User: One patch on this Roadblock/LAMTOR2 domain-containing protein from Chloroflexota combines a proline-glycine-alanine turn, with little side chain to grip, and helices bearing both positive and negative charges. How does an antibody Fv cover both?

Target sequence: MPLPLDKLMHDLATYLRTPLDVVHDVYTLTVPLPGARFQVVSATIRPDHEGHQLIDFVSGVGQVYRGLDPWYLLAMNDKTMFCRVAVVRQMIFVVASQLLDTAQPQEVLIMLREVATTADRLEEQLFARDEN

Starting Fv: VH: DVQLQESGPSLVKPSQTLSLTCSVTGDSVSRNGFSWIRKFPGNRLEYMGFVNHNGDTFYNPSLKSRISITRDTSKNQYYLDLNSVTTEDTATYYCANSGLKYWGQGTLVTVSA VL: DIVLTQSPATLSVTPGNSVSLSCRASQSIDDYLHWYQQKSHESPRLLIKYADSLMSGIPSRFSGSGSGTDFTLSINSVETEDFGMYFCQQSYTDPFTFGGGTKLEIK

Computed backbone of the complex, before any changes:
Amino acid sequence: MPLPLDKLMHDLATYLRTPLDVVHDVYTLTVPLPGARFQVVSATIRPDHEGHQLIDFVSGVGQVYRGLDPWYLLAMNDKTMFCRVAVVRQMIFVVASQLLDTAQPQEVLIMLREVATTADRLEEQLFARDEN
Amino acid sequence: DVQLQESGPSLVKPSQTLSLTCSVTGDSVSRNGFSWIRKFPGNRLEYMGFVNHNGDTFYNPSLKSRISITRDTSKNQYYLDLNSVTTEDTATYYCANSGLKYWGQGTLVTVSA
Amino acid sequence: DIVLTQSPATLSVTPGNSVSLSCRASQSIDDYLHWYQQKSHESPRLLIKYADSLMSGIPSRFSGSGSGTDFTLSINSVETEDFGMYFCQQSYTDPFTFGGGTKLEIK
Repeated sequence: MPLPLDKLMHDLATYLRTPLDVVHDVYTLTVPLPGARFQVVSATIRPDHEGHQLIDFVSGVGQVYRGLDPWYLLAMNDKTMFCRVAVVRQMIFVVASQLLDTAQPQEVLIMLREVATTADRLEEQLFARDEN
Repeated sequence: DVQLQESGPSLVKPSQTLSLTCSVTGDSVSRNGFSWIRKFPGNRLEYMGFVNHNGDTFYNPSLKSRISITRDTSKNQYYLDLNSVTTEDTATYYCANSGLKYWGQGTLVTVSA
Repeated sequence: DIVLTQSPATLSVTPGNSVSLSCRASQSIDDYLHWYQQKSHESPRLLIKYADSLMSGIPSRFSGSGSGTDFTLSINSVETEDFGMYFCQQSYTDPFTFGGGTKLEIK
């Protein structure tokens, strides 16, 4: 049975024991990660070309900068199972999409955690400076 | 730049509570999580626990209910309390950030009668 | 808890030679394995994150490899400042755990 996005997001937030914020149809939760780390992930709905509802899970990494190696980002996509690294309007995102009508909560949780962990890792590797 | 510094007593009697402070500069205990780690004589490292950006905590089950980690966001400090200490709690205690990249210098705490 | 087993416990090497240090996890931790150096009276120093990512400011003679359960830290042409303790640490799940360490000492 398909789940409404609202119920799915509330169930995920409850399971993760984290607050859920909803502003203008964007669902945002803070995914807890091991060792007191965390990553913000947002979810929205968009239709595909045939009218099916897609959930997009998105987590921001940071702004593209001079000297960023795009081959590094592309290689990361070989490591992930469900999510992908994308650059949109000079911003680096980690994104995963799922058909809402067929979404299985257990698989969505795995995908959500991958989005969060990939984004957190990239943020640390690309933007966490040891100097300065 | 992120810097952490431990402070507290260097000597504690058995059965008392070990209390340490970590002072944080260049980062915020209200925006990020922070951890306590200790190193025993013989070079064994143990992750003790953390306090998260929202004040939630995690404690290593090996410490059972003896550990408490708290924070004071107005002072940008976080604290370790370890109850009912024994000589086996003698160790160098470190504070560290959530990624374990930035560490304090460490403070040796000896538990002795 | 995930147990990390480091071997050997002690490794004696003449400066200029190369060494490899092993860390084995009790279950798969993907590449969530990190390497630290600790010299006497110092705090641990992060060398490598995520099995193979060399931290800024760490000499290129250090490298890491592995995934899953078996991990290796390699030091090409050991220098005198490299002697000390080396620890692996996993961040795959809470609580974080450390290996027992490998002491790198002069032969």

Model: It divides the work between its chains, each numbered sequentially here. Every structure and binding outcome that follows is predicted rather than measured.

Heavy-chain F50, N52, H53 and S98, with light-chain D94 and F96, surround the target's turn from P34 to F38. Light-chain D31, K49, Y50 and S53 meet the helices, and heavy-chain K101 pairs with target D130.

User: Heavy-chain F50, in CDR-H2, rests against target G35 and A36. Is F50L harmful or helpful?

Model: Harmful, apparently, with a large predicted loss. No reliable binding pose emerges. Glycine and alanine leave the backbone exposed, and a flat aromatic face probably covers it better than a branched leucine. The starting design remains the baseline.

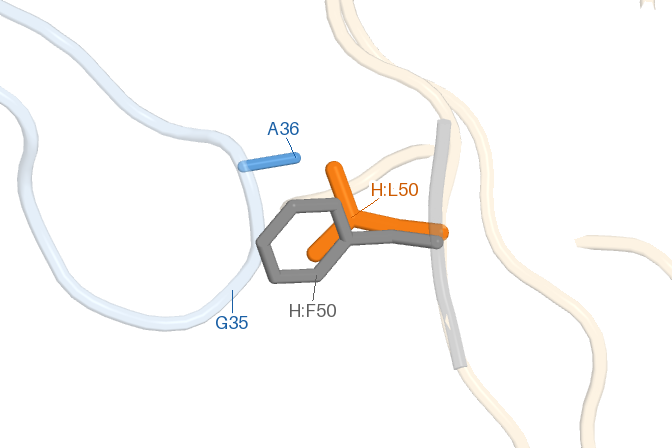
Heavy-chain F50L is laid onto the earlier pose beside target G35 and A36, with the old side chain gray, the new one orange and target residues blue. Dashes in these pictures mark polar contacts in a single prediction; the discussion ignores those that don't recur across predictions.

User: In CDR-H3, heavy-chain S98 sits against target A36, while Y102 grazes target D130. Would S98T/Y102F be a step backward for this binder?

Model: Yes, predicted binding worsens greatly, and the Fv cannot be placed with confidence. Threonine's extra methyl may crowd the turn, or the tyrosine hydroxyl may matter, but this design cannot separate the two. Neither change is kept.

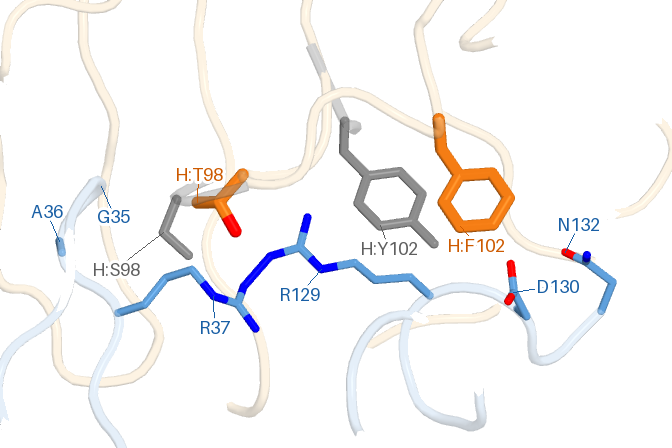
Heavy-chain S98T/Y102F is shown with target G35, A36, R37, R129, D130 and N132.

User: Heavy-chain R31 in CDR-H1 just brushes target F38, as light-chain Y92 in CDR-L3 does target P34. What happens to binding with heavy-chain R31K/light-chain Y92K?

Model: It is predicted to go up, and the pair joins the baseline. Each lysine makes the same marginal contact as the residue it replaces, so the contacts do not explain the gain, and neither change can take the credit alone.

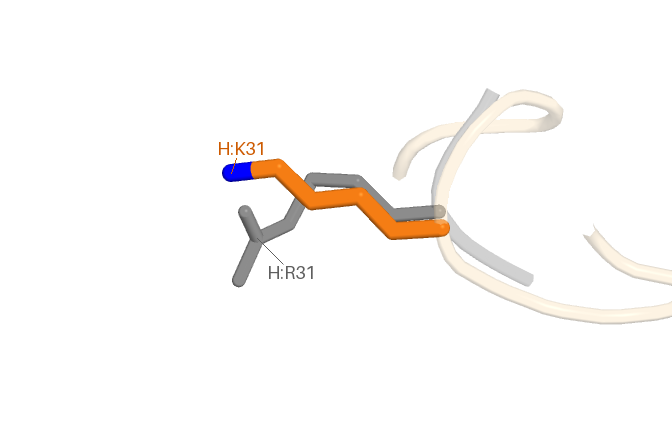
Heavy-chain R31K is shown with no target residue near enough to draw.

User: Light-chain D31, in CDR-L1, forms salt bridges with target K79 and R121. Should D31W be considered a gain-of-binding variant?

Model: No, it loses heavily in predicted binding and has no dependable pose. Tryptophan puts a bulky neutral ring where a small carboxylate joins two positive side chains. Lost charge pairing is the likely cause, perhaps with crowding too. The aspartate stays.

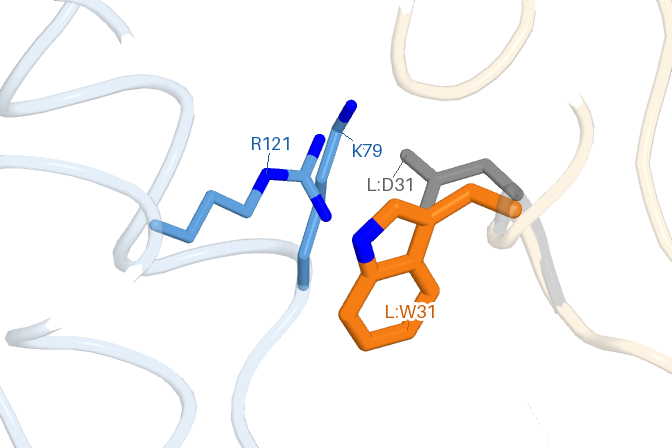
Light-chain D31W is laid onto the earlier pose beside target K79 and R121.

User: Heavy-chain H53, in CDR-H2, leans on target F38. Would H53K make a stronger or a weaker candidate for binding the target?

Model: Weaker, the prediction suggests. The lysine only skims target E131 and N132, and heavy-chain S98 also loses its packing against target A36. The histidine ring probably suits the phenylalanine better than a flexible charged chain does, and may steady the neighboring loops. The baseline keeps it.

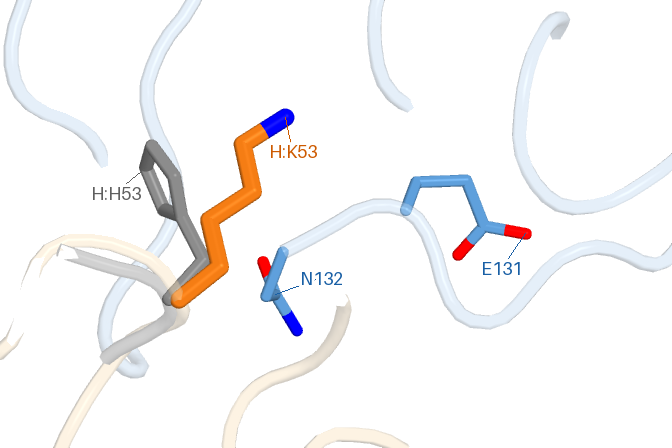
Heavy-chain H53K is shown near target E131 and N132, with the old binder laid onto the new pose.

User: Heavy-chain S98 contacts target A36. Light-chain Y50, in CDR-L2, lies along target R121 and Q125 and hydrogen-bonds to E124. Is heavy-chain S98N/light-chain Y50D harmful or helpful?

Model: Very harmful, by the prediction, which yields no trustworthy complex. Aspartate removes the ring and brings a negative charge near target E124, while asparagine may be too large beside the turn. Either or both could be responsible, and both are dropped.

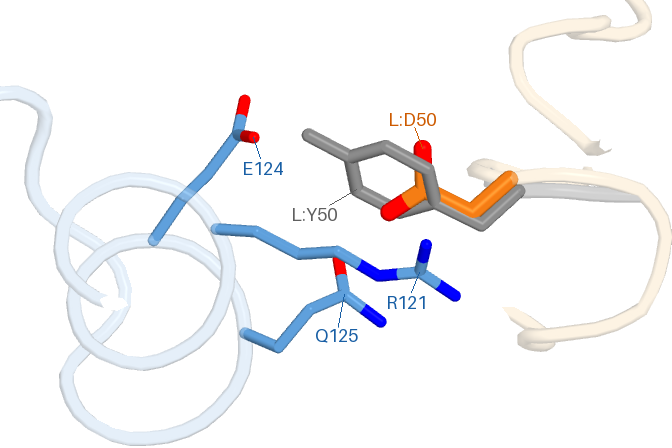
Light-chain Y50D is laid onto the earlier pose beside target R121, E124 and Q125.

User: Heavy-chain K31 has only glancing contact with target F38, and light-chain S91, in CDR-L3, with target P34. Would heavy-chain K31M/light-chain S91Q be a step backward?

Model: Yes, computed binding falls sharply and the pose becomes uncertain, so the baseline stands. Glutamine may not fit where serine does, or the positive charge that arginine and lysine both supply at heavy-chain 31 may be useful. Such faint contacts cannot settle it.

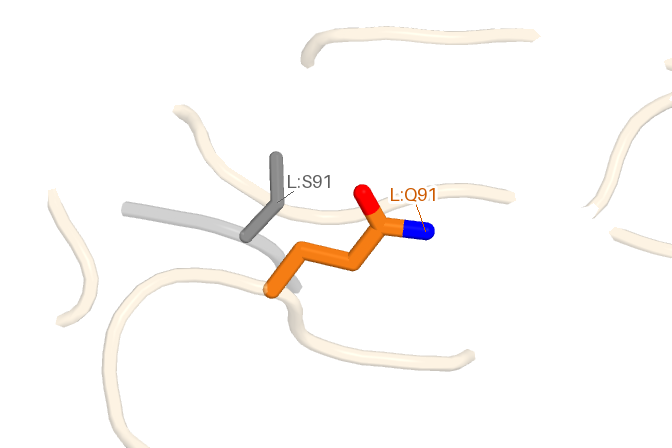
Light-chain S91Q is shown with no target residue close enough to draw.

User: Heavy-chain G33, in CDR-H1, lies just within reach of target A36. What happens to binding in the G33S variant?

Model: It is expected to go down a long way. The serine still hardly meets target A36, while heavy-chain N52 and S98 both lose their packing on that alanine. Even a small side chain seems to disturb the fit around the turn, through bulk or altered backbone shape. Glycine is retained.

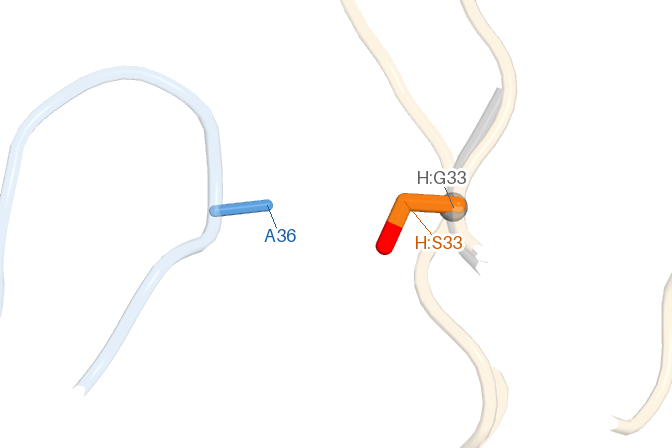
Heavy-chain G33S is shown near target A36, with the old binder laid onto the new pose.

User: Light-chain S53, in CDR-L2, hydrogen-bonds to target Q125. Should S53E be considered a gain-of-binding variant?

Model: Yes, it gains predicted binding and enters the baseline. Glutamate keeps the bond to target Q125, packs against and hydrogen-bonds to Y72, and forms a salt bridge with R121. Its extra length and negative charge likely let it reach new partners without giving up the old one.

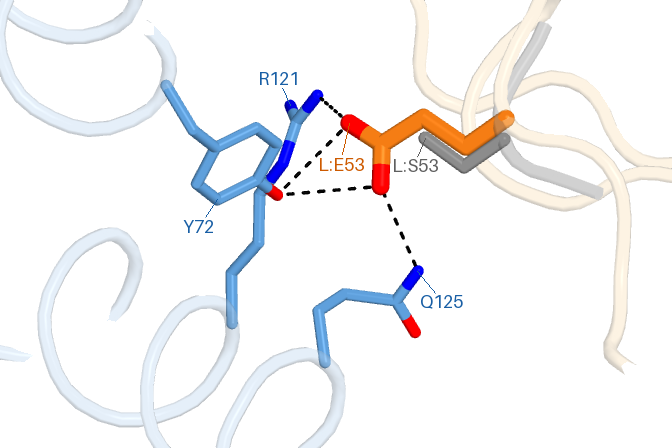
Light-chain S53E is shown with target Y72, R121 and Q125.

User: Light-chain Y50 offers its ring to target R121 and Q125 and its hydroxyl to E124. Would Y50S alone be a stronger or a weaker candidate?

Model: Much weaker, as modelled, with no convincing placement on the target. Serine has a hydroxyl too, but is presumably too short to deliver it or to replace the ring's packing. Tyrosine stays.

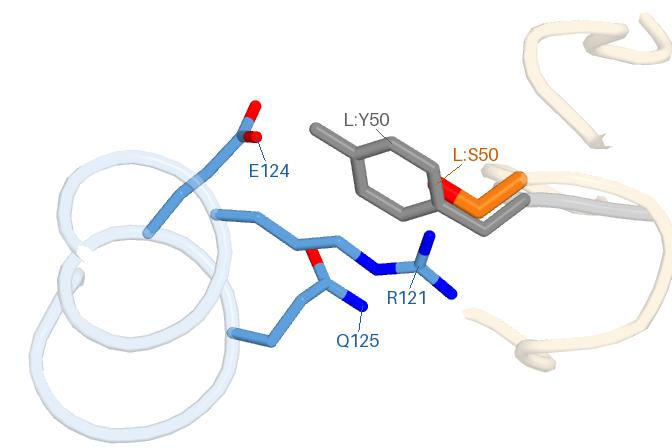
Light-chain Y50S is laid onto the earlier pose beside target R121, E124 and Q125.

User: Light-chain D94, in CDR-L3, presses against target P34 and hydrogen-bonds to the backbone of G35. Is D94G harmful or helpful?

Model: Harmful, apparently: predicted binding drops steeply, and no pose is well supported. Glycine removes the side chain and adds flexibility, which probably loosens the loop's hold on the turn. The change is discarded.

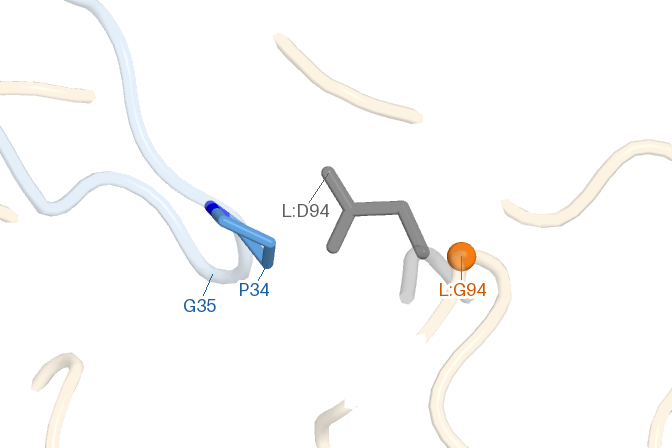
Light-chain D94G is laid onto the earlier pose beside target P34 and G35.

User: Heavy-chain F50 still covers target G35 and A36. Would F50W be a step backward?

Model: No, it is a predicted step forward and becomes part of the baseline. Tryptophan lies on the same two residues, and its broader ring plausibly covers their backbone more fully. That reading fits the order at this position, with leucine below phenylalanine and tryptophan above.

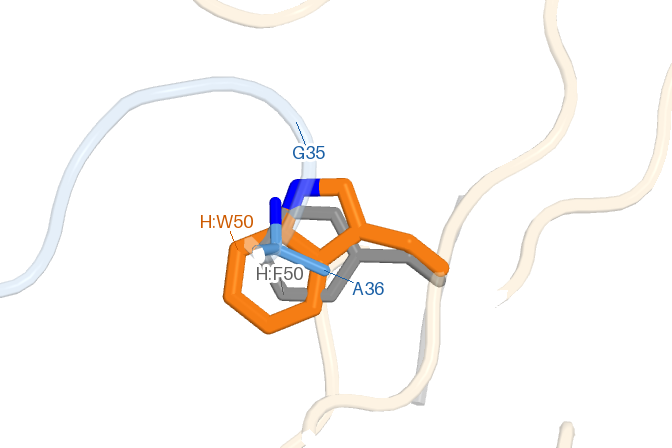
Heavy-chain F50W is shown with target G35 and A36.

User: Heavy-chain G33 skims target A36, while heavy-chain S98 packs against it and now also hydrogen-bonds to target R37. What happens to binding with G33L/S98D?

Model: It likely plunges, according to the prediction, and no credible pose remains. Since serine is already poorly tolerated at heavy-chain 33, leucine is a reasonable suspect. Aspartate might also be costly to bury, even near an arginine. The effects are not separated, and the baseline is unchanged.

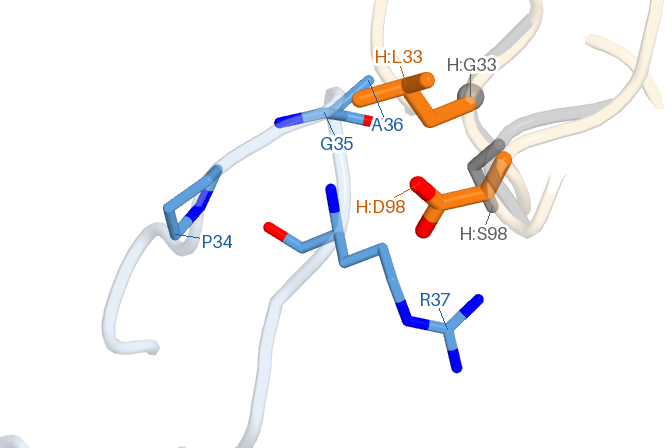
Heavy-chain G33L/S98D is laid onto the earlier pose beside target P34, G35, A36 and R37.

User: With heavy-chain W50 in place, light-chain Y50 still contacts target R121, E124 and Q125. Should light-chain Y50S be considered a gain-of-binding variant on this baseline?

Model: No, the predicted loss is again large, so tyrosine is kept. This time there is a pose, in which serine scarcely reaches target R121. Three other contacts disappear: heavy-chain S98's hydrogen bond to target R37, light-chain D31's salt bridge to target K79, and light-chain Y32's packing on target T117. The tyrosine therefore seems to help seat both chains.

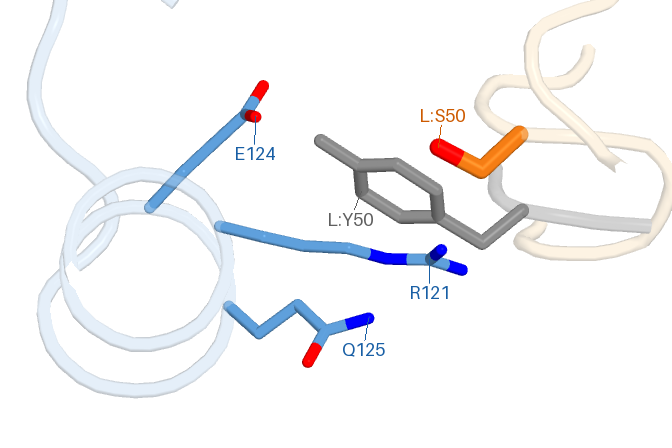
Light-chain Y50S is shown with target R121, E124 and Q125.

User: Which design comes out best overall?

Model: The one carrying heavy-chain R31K/F50W and light-chain S53E/Y92K. It is predicted to bind far better than the start, with a confidently modelled interface.

Its sequence: VH: DVQLQESGPSLVKPSQTLSLTCSVTGDSVSKNGFSWIRKFPGNRLEYMGWVNHNGDTFYNPSLKSRISITRDTSKNQYYLDLNSVTTEDTATYYCANSGLKYWGQGTLVTVSA VL: DIVLTQSPATLSVTPGNSVSLSCRASQSIDDYLHWYQQKSHESPRLLIKYADELMSGIPSRFSGSGSGTDFTLSINSVETEDFGMYFCQQSKTDPFTFGGGTKLEIK

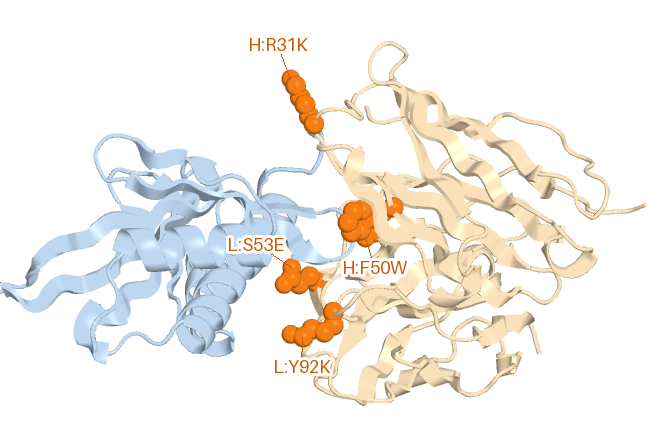
The whole final complex is shown with the target pale blue, the binder pale orange and side chains that differ from the start as orange spheres.

User: What does this target want from a binder?

Model: At the turn, the predictions favor a close fit built on rings: a broad aromatic at heavy-chain 50 over target G35 and A36, and histidine at heavy-chain 53 against target F38. Light-chain D94 holds the turn's backbone, and glycine at heavy-chain 33 appears to leave it room. Serine looks safest at heavy-chain 98, though its replacements all come paired with other changes. Heavy-chain N52 and light-chain F96 add packing but are never varied.

On the helices, the predictions favor tyrosine at light-chain 50 amid matched charges: light-chain D31 for target K79 and R121, light-chain E53 for target R121, Y72 and Q125, and the untested light-chain K49 for target E124.

They argue against trading these rings for short or flexible side chains, removing the carboxylates at light-chain 31 and 94, and adding bulk at heavy-chain 33, even though that position makes little direct contact.